The target is a helix-turn-helix (HTH) LuxR-type domain-containing protein from Bacillales, and the sequence used may be just one domain of it. Its binding site is mostly helical, a surface rich in leucine and alanine with charged residues and a short loop around it.

Target sequence: MMPIHADELNVLHQFYSNYGLTQREKEILSLLATYGYTNKEIAENCCISEKTVKIHLANIMNKIGIGSMRKLLALLLQQALLVSRLGANDQVRVASVGMV

Starting minibinder, 83 residues: SKEEIRRRAEELERRAERRPKMSPLMASIVAAYGRDIAEAVESGEDEDVTEEDFMADLEALDAFLNNGDEDAARDLIERVLRR

The two are predicted to dock like this:
């Protein structure tokens, strides 16, 4: 059993833990990171407008203290690189809550 | 040029979505990054980022995606966060 979900949860847990994201912000960040969804795809998945998605993304960036989507993606990539080393061992299992 | 950057960013996105040699999470992030670069070039809103910067970012993402070049990815991250 390969912990693909565990890797994703670890990346997202770092962001959730560090920056105090709301439940909706967690959902949006999860869709972006897990699937690479566009704002339109996130909006469709969450049944909200693209404008609302952009507002949530702006709020996420504001909480993190960055001013661009590329910086957010760079931080996610940085975390993914770190987590991939830990997750590859399969010795540490993280509960797969919220990523079914 | 802007047209070349857009074309390479779109191709990066397509390759990341079709044949990732890396974890699905990293491939998703690379694809989103390429798409964001293409959108930024089209809009012209990122005044602080030059076309040369975008080309360098795309080259680093290509190296990471195609060759697993983690040093290129780390260098990209440091440059972007420093901006």
């Amino acid at each position: 059993m390969m912990p693909i979900h565990a890797d994703e949860l670890n990346v997202l847990h770092q962001f959730y833990s560090n920056y105090g994201l709301t439940q909706r912000e967690k959902e949006i960040l999860s869709l972006l990171a897990t699937y690479g969804y566009t704002n339109k795809e996130i909006a469709e998945n969450c049944c909200i407008s693209e404008k609302t998605v952009k507002i949530h993304l702006a709020n996420i960036m504001n909480k993190i203290g960055i001013g661009s989507m590329r910086k957010l993606l760079a931080l996610l990539l940085q975390q993914a690189l770190l987590v991939s080393r830990l997750g590859a061992n399969d010795q540490v299992r993280v509960a797969s809550v919220g990523m079914v | 040029s802007k047209e070349e950057i857009r074309r390479r960013a779109e191709e990066l996105e397509r390759r990341a979505e079709r044949r990732p040699k890396m974890s699905p999470l990293m491939a998703s992030i690379v694809a989103a990054y390429g798409r964001d670069i293409a959108e930024a070039v089209e809009s012209g809103e990122d005044e602080d980022v030059t076309e040369e910067d975008f080309m360098a970012d795309l080259e680093a993402l290509d190296a990471f995606l195609n060759n697993g070049d983690e040093d290129a990815a780390r260098d990209l991250i440091e440059r972007v966060l420093r901006r």

All structures and changes in binding described here were predicted by computation, and none was checked experimentally.

In the starting model, binder helix 2 laid Leu25, Met26, Ile29 and Tyr33 along the nonpolar surface, while its Ser28 and Arg35 hydrogen-bonded to the target backbone. Helix 3 contributed Phe54 and Phe64, and helix 4 set Ile77, Val80 and Leu81 around target Ala74. Each variant was made from, and compared with, the best design up to that point, called the parent sequence.

## Phe64Glu and Val80Asp

The variant combining Phe64Glu in helix 3 with Val80Asp in helix 4 came out far behind in the prediction. Phe64 had covered target Leu77 and Leu81, whereas glutamate only grazed the latter. Val80 had rested against target Arg70, Lys71 and Ala74, and aspartate kept only Arg70. Putting carboxylates in place of nonpolar packing probably cost more than new hydrogen bonds elsewhere returned, though the two substitutions cannot be weighed separately.

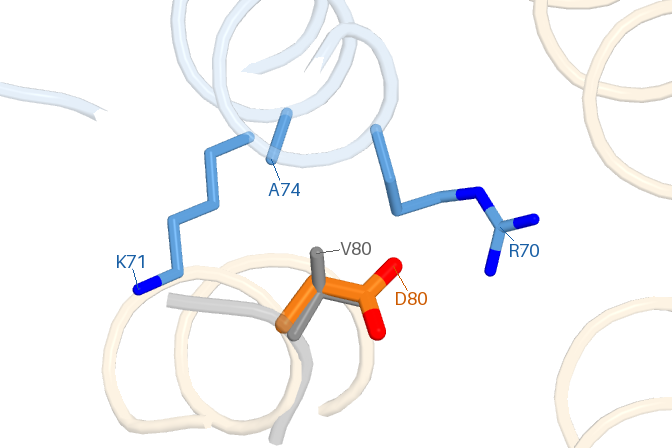
Val80Asp beside target Arg70, Lys71 and Ala74, with the old side chain gray, the new one orange and target residues blue. The close-ups each come from a single predicted structure, whose polar contacts are dashed; only those that persist from model to model count as bonds in the text.

## Phe54Tyr and Val80Tyr

Phe54Tyr in helix 3, together with Val80Tyr, underperformed in silico. Phe54 had leaned on target Arg70, which Tyr54 hardly reached. Tyr80 still met target Arg70 and Lys71 but lost Ala74. Binder Tyr33 gained a hydrogen bond to the Arg70 backbone, apparently too little to offset the looser packing.

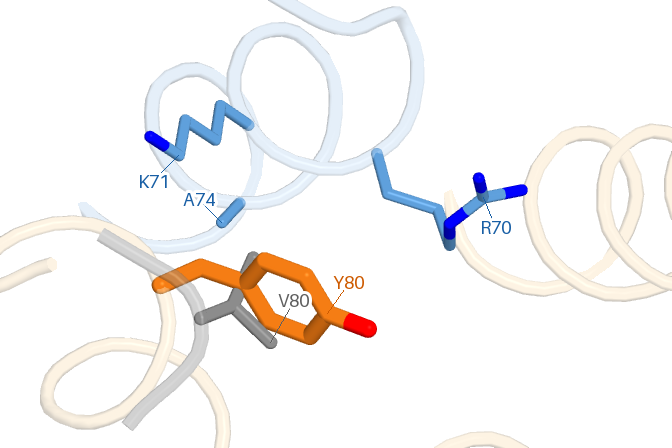
Val80Tyr with target Arg70, Lys71 and Ala74.

## Ile29Val

Ile29Val, in helix 2, came out about level with the parent sequence in the prediction and was not kept. Shorter by a carbon, valine let go of target Leu73 but held Leu76 and Leu77. A compact branched side chain reaching those leucines seemed to be sufficient.

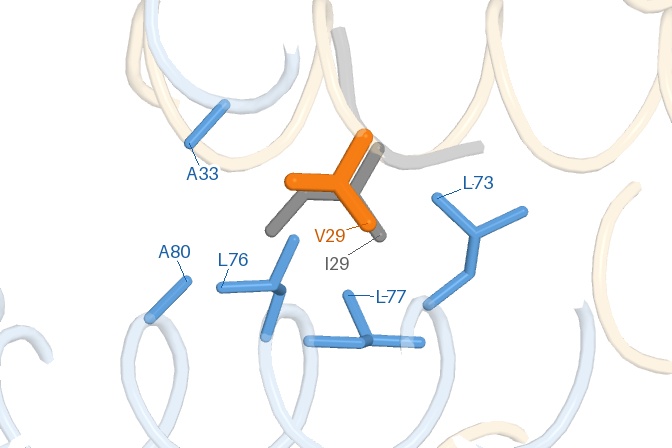
Ile29Val among target Ala33, Leu73, Leu76, Leu77 and Ala80.

## Arg35Thr and Ile77Leu

The prediction put Arg35Thr in helix 2, paired with Ile77Leu in helix 4, behind the parent sequence. Arg35 had hydrogen-bonded to the backbone of target Gly36 and lain against Thr38, but threonine made no lasting contact. The new leucine retained isoleucine's target partners, Ala74, Leu77 and Gln78. The lost reach to the loop is the more visible explanation, although the altered branching at position 77 may also have mattered.

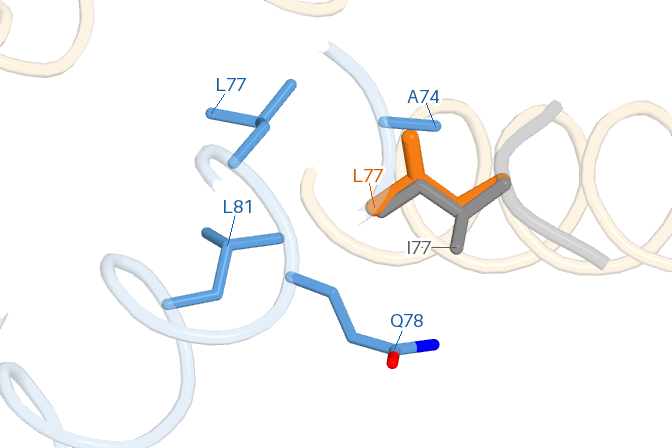
Ile77Leu facing target Ala74, Leu77, Gln78 and Leu81.

## Ala31Gln and Arg83Gln

With Ala31Gln in helix 2 and Arg83Gln at the C-terminus, the variant outperformed the parent sequence in silico. Ala31 had made no stable contact, and Gln31 only brushed target Tyr35. Arg83 had skimmed target Lys71, whereas Gln83 hydrogen-bonded to target Arg70 and, through its backbone, to Lys71. Binder Tyr33 lost its contact with target Ala74. A neutral amide plausibly suited this basic patch better than another positive charge, but neither substitution was tried alone. Both were carried forward.

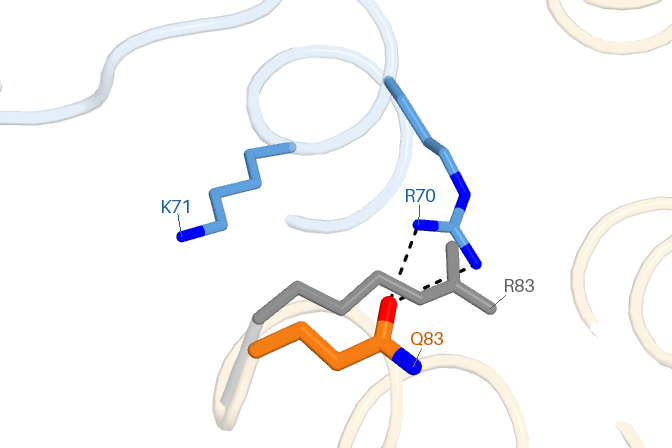
Arg83Gln next to target Arg70 and Lys71.

## Leu25Asp

Leu25Asp, early in helix 2, fell behind the new parent sequence in the prediction. Leucine had nestled among target Ile4, Glu8, Leu12, Ala33 and Ala80. Aspartate gave up that packing and brought a negative charge close to Glu8, so lost hydrophobic burial and repulsion probably both contributed.

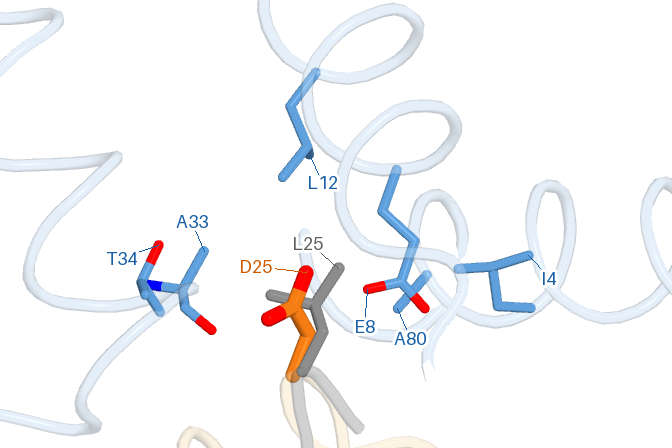
Leu25Asp with target Ile4, Glu8, Leu12, Ala33 and Ala80.

## Ile29Trp and Val30Leu

The adjacent helix 2 substitutions Ile29Trp and Val30Leu underperformed by a wide margin in silico. Tryptophan kept target Leu76 and Leu77, added Leu12, Ala33 and Ala80, and hydrogen-bonded to the Ala33 backbone. Leu30 lost valine's faint contact with target Leu77. Meanwhile binder Leu25 came off target Ala33, and binder Tyr33 off target Arg70. The indole may have won its contacts by displacing its neighbours, a reminder that touching more need not mean fitting better.

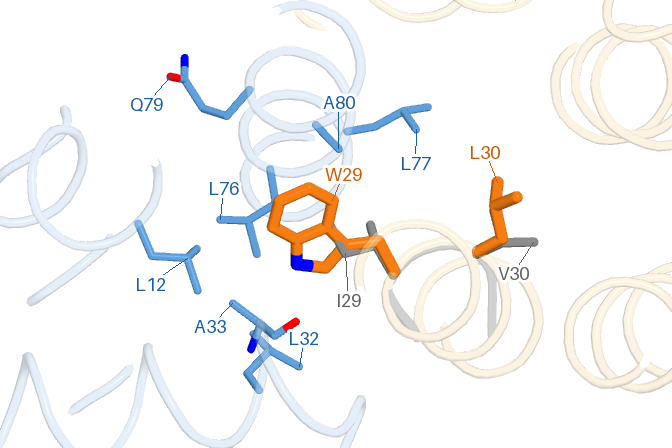
Ile29Trp and Val30Leu near target Leu12, Ala33, Leu76, Leu77 and Ala80.

## Pro24Gly

Pro24Gly, near the start of helix 2, made essentially no difference in the prediction and was not adopted. Proline's packing against target Met2 gave way to a hydrogen bond between the two backbones, and binder Ser28 gained packing against target Thr34. The exchange appears to have been roughly even.

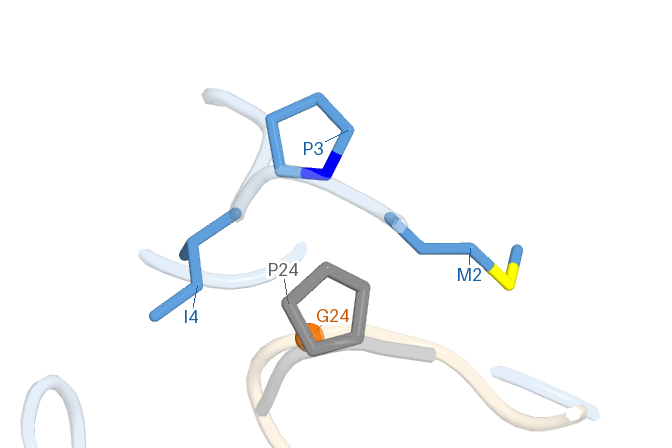
Pro24Gly alongside target Met2, Pro3 and Ile4.

## Val80Tyr and Gln83Ser

Combining Val80Tyr with Gln83Ser left the variant far behind in the prediction. Tyr80 again missed target Ala74. Ser83 preserved the backbone hydrogen bond to target Lys71 but lacked glutamine's bond to Arg70. That arginine also changed partners, losing binder Val49 and Asp57 and forming a salt bridge with binder Asp36. Disturbed packing and bonding around Arg70 is a reasonable reading, with each substitution's share unresolved.

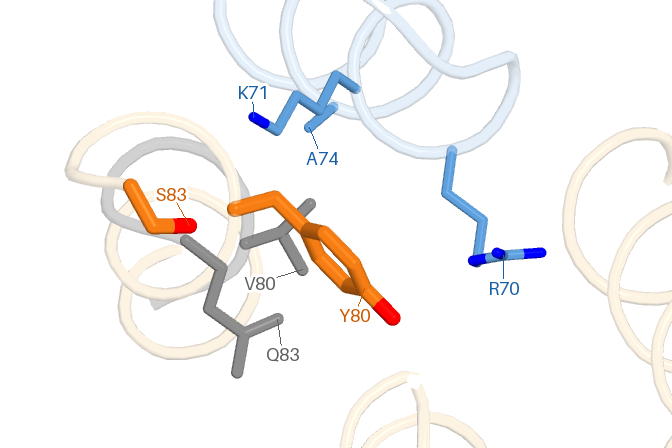
Val80Tyr and Gln83Ser with target Arg70, Lys71 and Ala74.

## Leu61Val

Leu61Val, in helix 3, underperformed in silico. Leucine had made only glancing contact with target Leu77, and valine made none that persisted. So small an interface change hardly explains the result. Valine's lower helix propensity or poorer packing within the binder might be responsible.

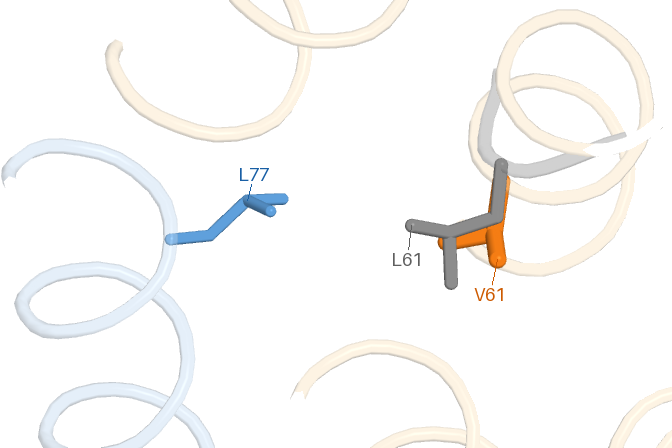
Leu61Val opposite target Leu77.

## Ala32Ile and Asp57Leu

A variant carrying Ala32Ile in helix 2 and Asp57Leu in helix 3 came out behind in the prediction. Isoleucine pressed against target Leu32, Gly36 and Leu73, which alanine had only skirted. Nearby, binder Ser28 left target Tyr35 and switched its hydrogen bonding from the target backbone at Thr34 to Ala33 and Gly36, suggesting that helix 2 had shifted. Leu57 still touched target Arg70 but could not replace aspartate's salt bridge. Either change could have been costly.

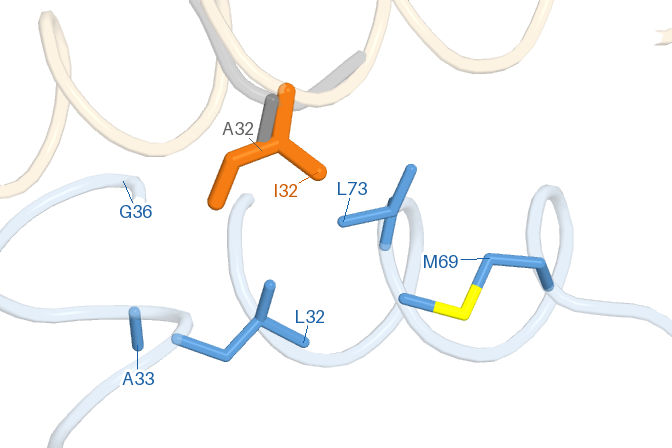
Ala32Ile among target Leu32, Ala33, Gly36, Met69 and Leu73.

## Ile29Phe and Leu61Tyr

In silico, Ile29Phe with Leu61Tyr greatly underperformed the parent sequence. Phe29 kept target Leu77 but lost Leu76, while Tyr61 settled against Leu77 more firmly than leucine had. Two rings converging on the same leucine may have crowded the interface, though their separate effects are unknown.

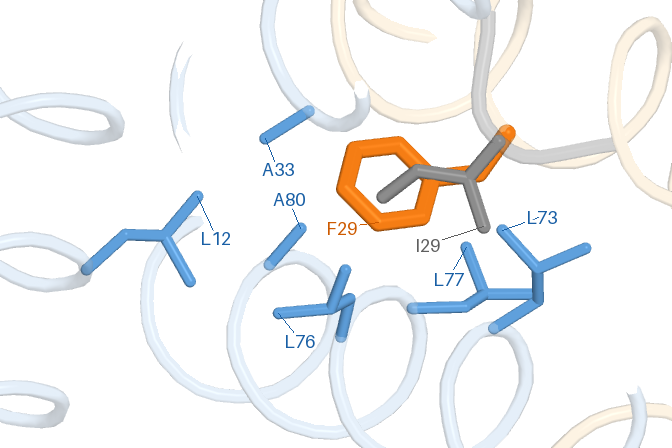
Ile29Phe with target Leu73, Leu76, Leu77 and Ala80.

## Asp53Pro

Asp53Pro, in helix 3, trailed the parent sequence in the prediction. Both side chains were marginal neighbours of target Arg70, and the differences lay elsewhere. Binder Met26, Val30 and Ala32 gained packing against the target, while binder Ser28, Asp36 and Val49 lost some. Proline restricts the backbone and lacks an amide hydrogen, so it may have changed how the helices sat.

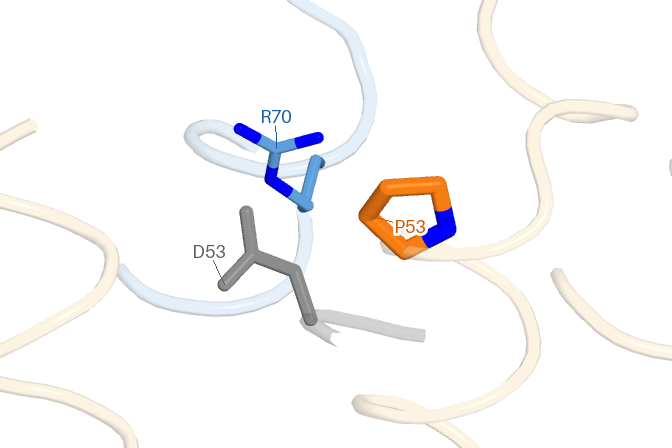
Asp53Pro near target Arg70.

## Leu25Met

Leu25Met came out ahead in the prediction and joined the parent sequence. Methionine retained target Glu8, Leu12, Ala33 and Ala80 but lost Ile4, and the salt bridge from binder Glu70 to target Arg85 disappeared. These contacts do not account for the gain. Perhaps a flexible, unbranched side chain fitted the pocket more comfortably while preserving the nonpolar character that aspartate had removed.

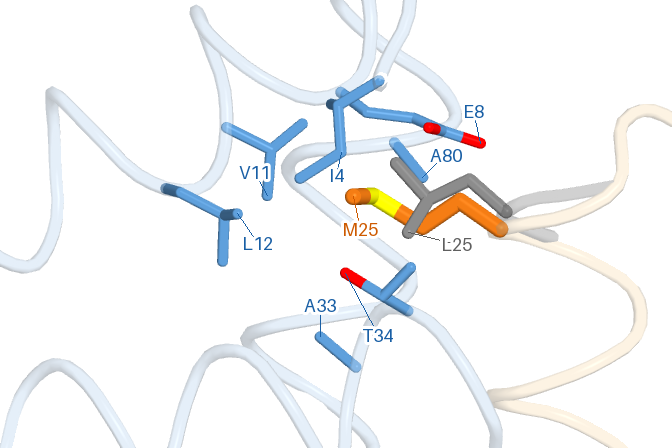
Leu25Met surrounded by target Ile4, Glu8, Leu12, Ala33 and Ala80.

## Ala32Met

Against the updated parent sequence, Ala32Met underperformed heavily in silico. Like isoleucine, methionine turned alanine's light touch on target Leu32, Gly36 and Leu73 into full packing. Binder Asp36 picked up target Met69, but binder Arg35 lost its hydrogen bond to the backbone of target Tyr37. Both enlargements at position 32 thus came with altered bonding around the target loop, suggesting that alanine allowed a close approach.

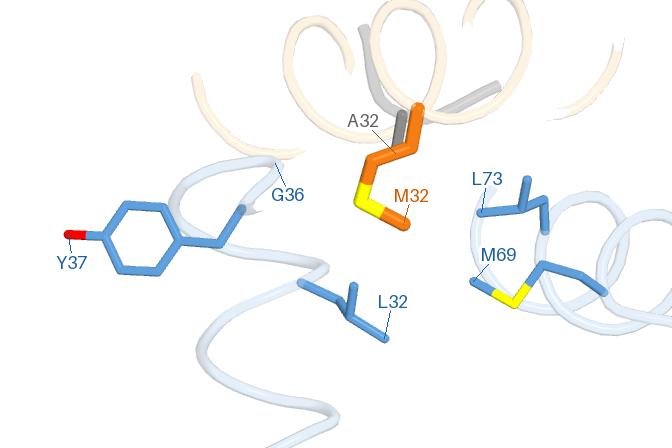
Ala32Met beside target Leu32, Gly36, Tyr37, Met69 and Leu73.

## Ile29Tyr

On its own, Ile29Tyr came out far behind in the prediction. Isoleucine had sat against target Leu76 and Leu77, but the variant could not be placed reliably on the target, so its contacts are unknown. A bulky ring with a polar hydroxyl probably suited this nonpolar spot poorly, in keeping with the other variants bearing aromatics here.

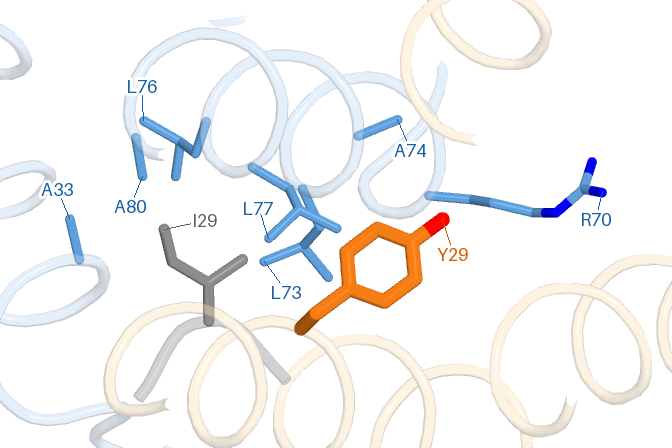
Ile29Tyr overlaid on the parent sequence's pose, with target Leu73, Leu76, Leu77 and Ala80.

## Asp57Asn

The prediction placed Asp57Asn far behind the parent sequence. Aspartate had formed a salt bridge with target Arg70, whereas asparagine had no persistent target contact. Binder Gln83 also lost its hydrogen bond to Arg70, although binder Tyr33 gained one to that residue's backbone. Since asparagine is nearly the same size as aspartate, the negative charge was probably what mattered.

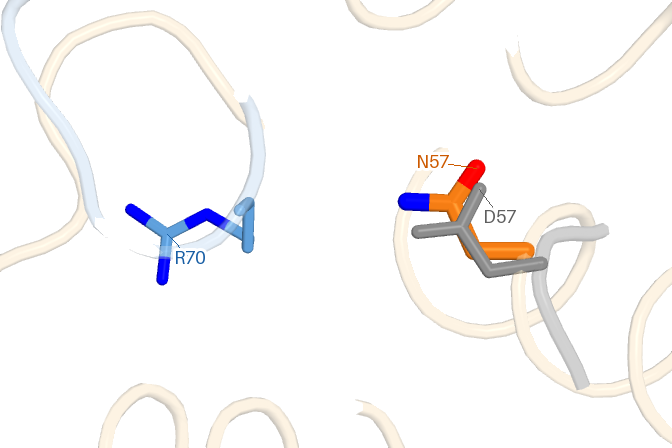
Asp57Asn facing target Arg70.

## Arg35Lys

Arg35Lys underperformed sharply in silico. Lysine kept the hydrogen bond to the backbone of target Gly36 and the packing against Thr38, and added a salt bridge with target Glu41, but lost the bond to the Tyr37 backbone. Contacts also appeared elsewhere, including a hydrogen bond from binder Ser23 to target Glu8. Arginine's guanidinium may span the loop's carbonyls better than a single amine can, though the contacts alone do not explain so large a drop.

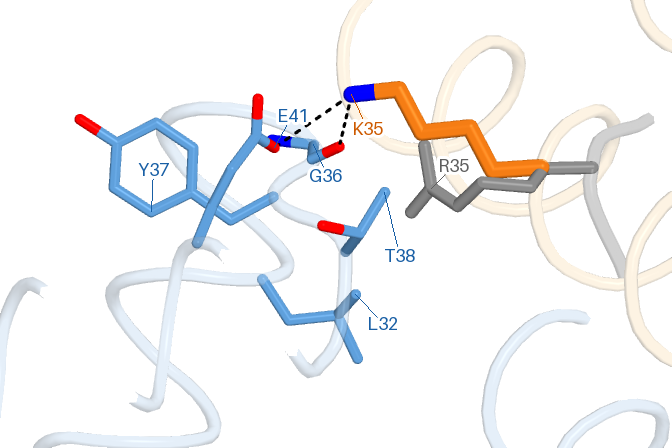
Arg35Lys with target Gly36, Tyr37, Thr38 and Glu41.

## What the target wants from a binder

The best design overall carried Leu25Met, Ala31Gln and Arg83Gln. It came out far ahead of the starting design in the prediction, with a confidently modelled interface.

Its sequence: SKEEIRRRAEELERRAERRPKMSPMMASIVQAYGRDIAEAVESGEDEDVTEEDFMADLEALDAFLNNGDEDAARDLIERVLRQ

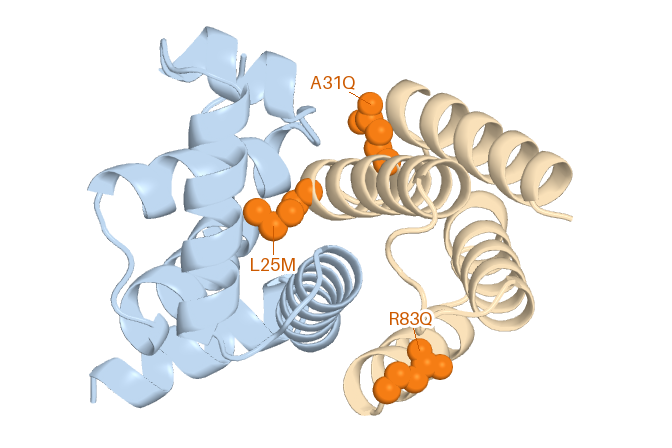
The whole complex, with the target pale blue, the binder pale orange and the side chains from Leu25Met, Ala31Gln and Arg83Gln as orange spheres.

Along binder helix 2, the predictions favored nonpolar side chains of closely matched size: methionine at 25 against target Leu12, Ala33 and Ala80, isoleucine or valine at 29 against target Leu76 and Leu77, and a small alanine at 32. Arginine was preferred at 35, where it bonded to the target loop's backbone, with binder Ser28 anchored nearby at target Thr34.

Around target Arg70 and Lys71, they favored a negatively charged aspartate at binder position 57 and probably a neutral glutamine at 83, whose benefit was seen only together with Gln31. Leucine was preferred to valine at 61. Binder Phe64, Ile77, Val80 and Leu81 extended the hydrophobic face, although the first three were changed only in paired substitutions and the last was never varied.

The predictions argued against aromatics at 29, extra bulk at 32, proline at 53, carboxylates on the nonpolar face, removing the charge at 57 and, less certainly, tyrosine at 80. They generally favored preserving the existing fit and polar anchors over adding contacts with a larger side chain.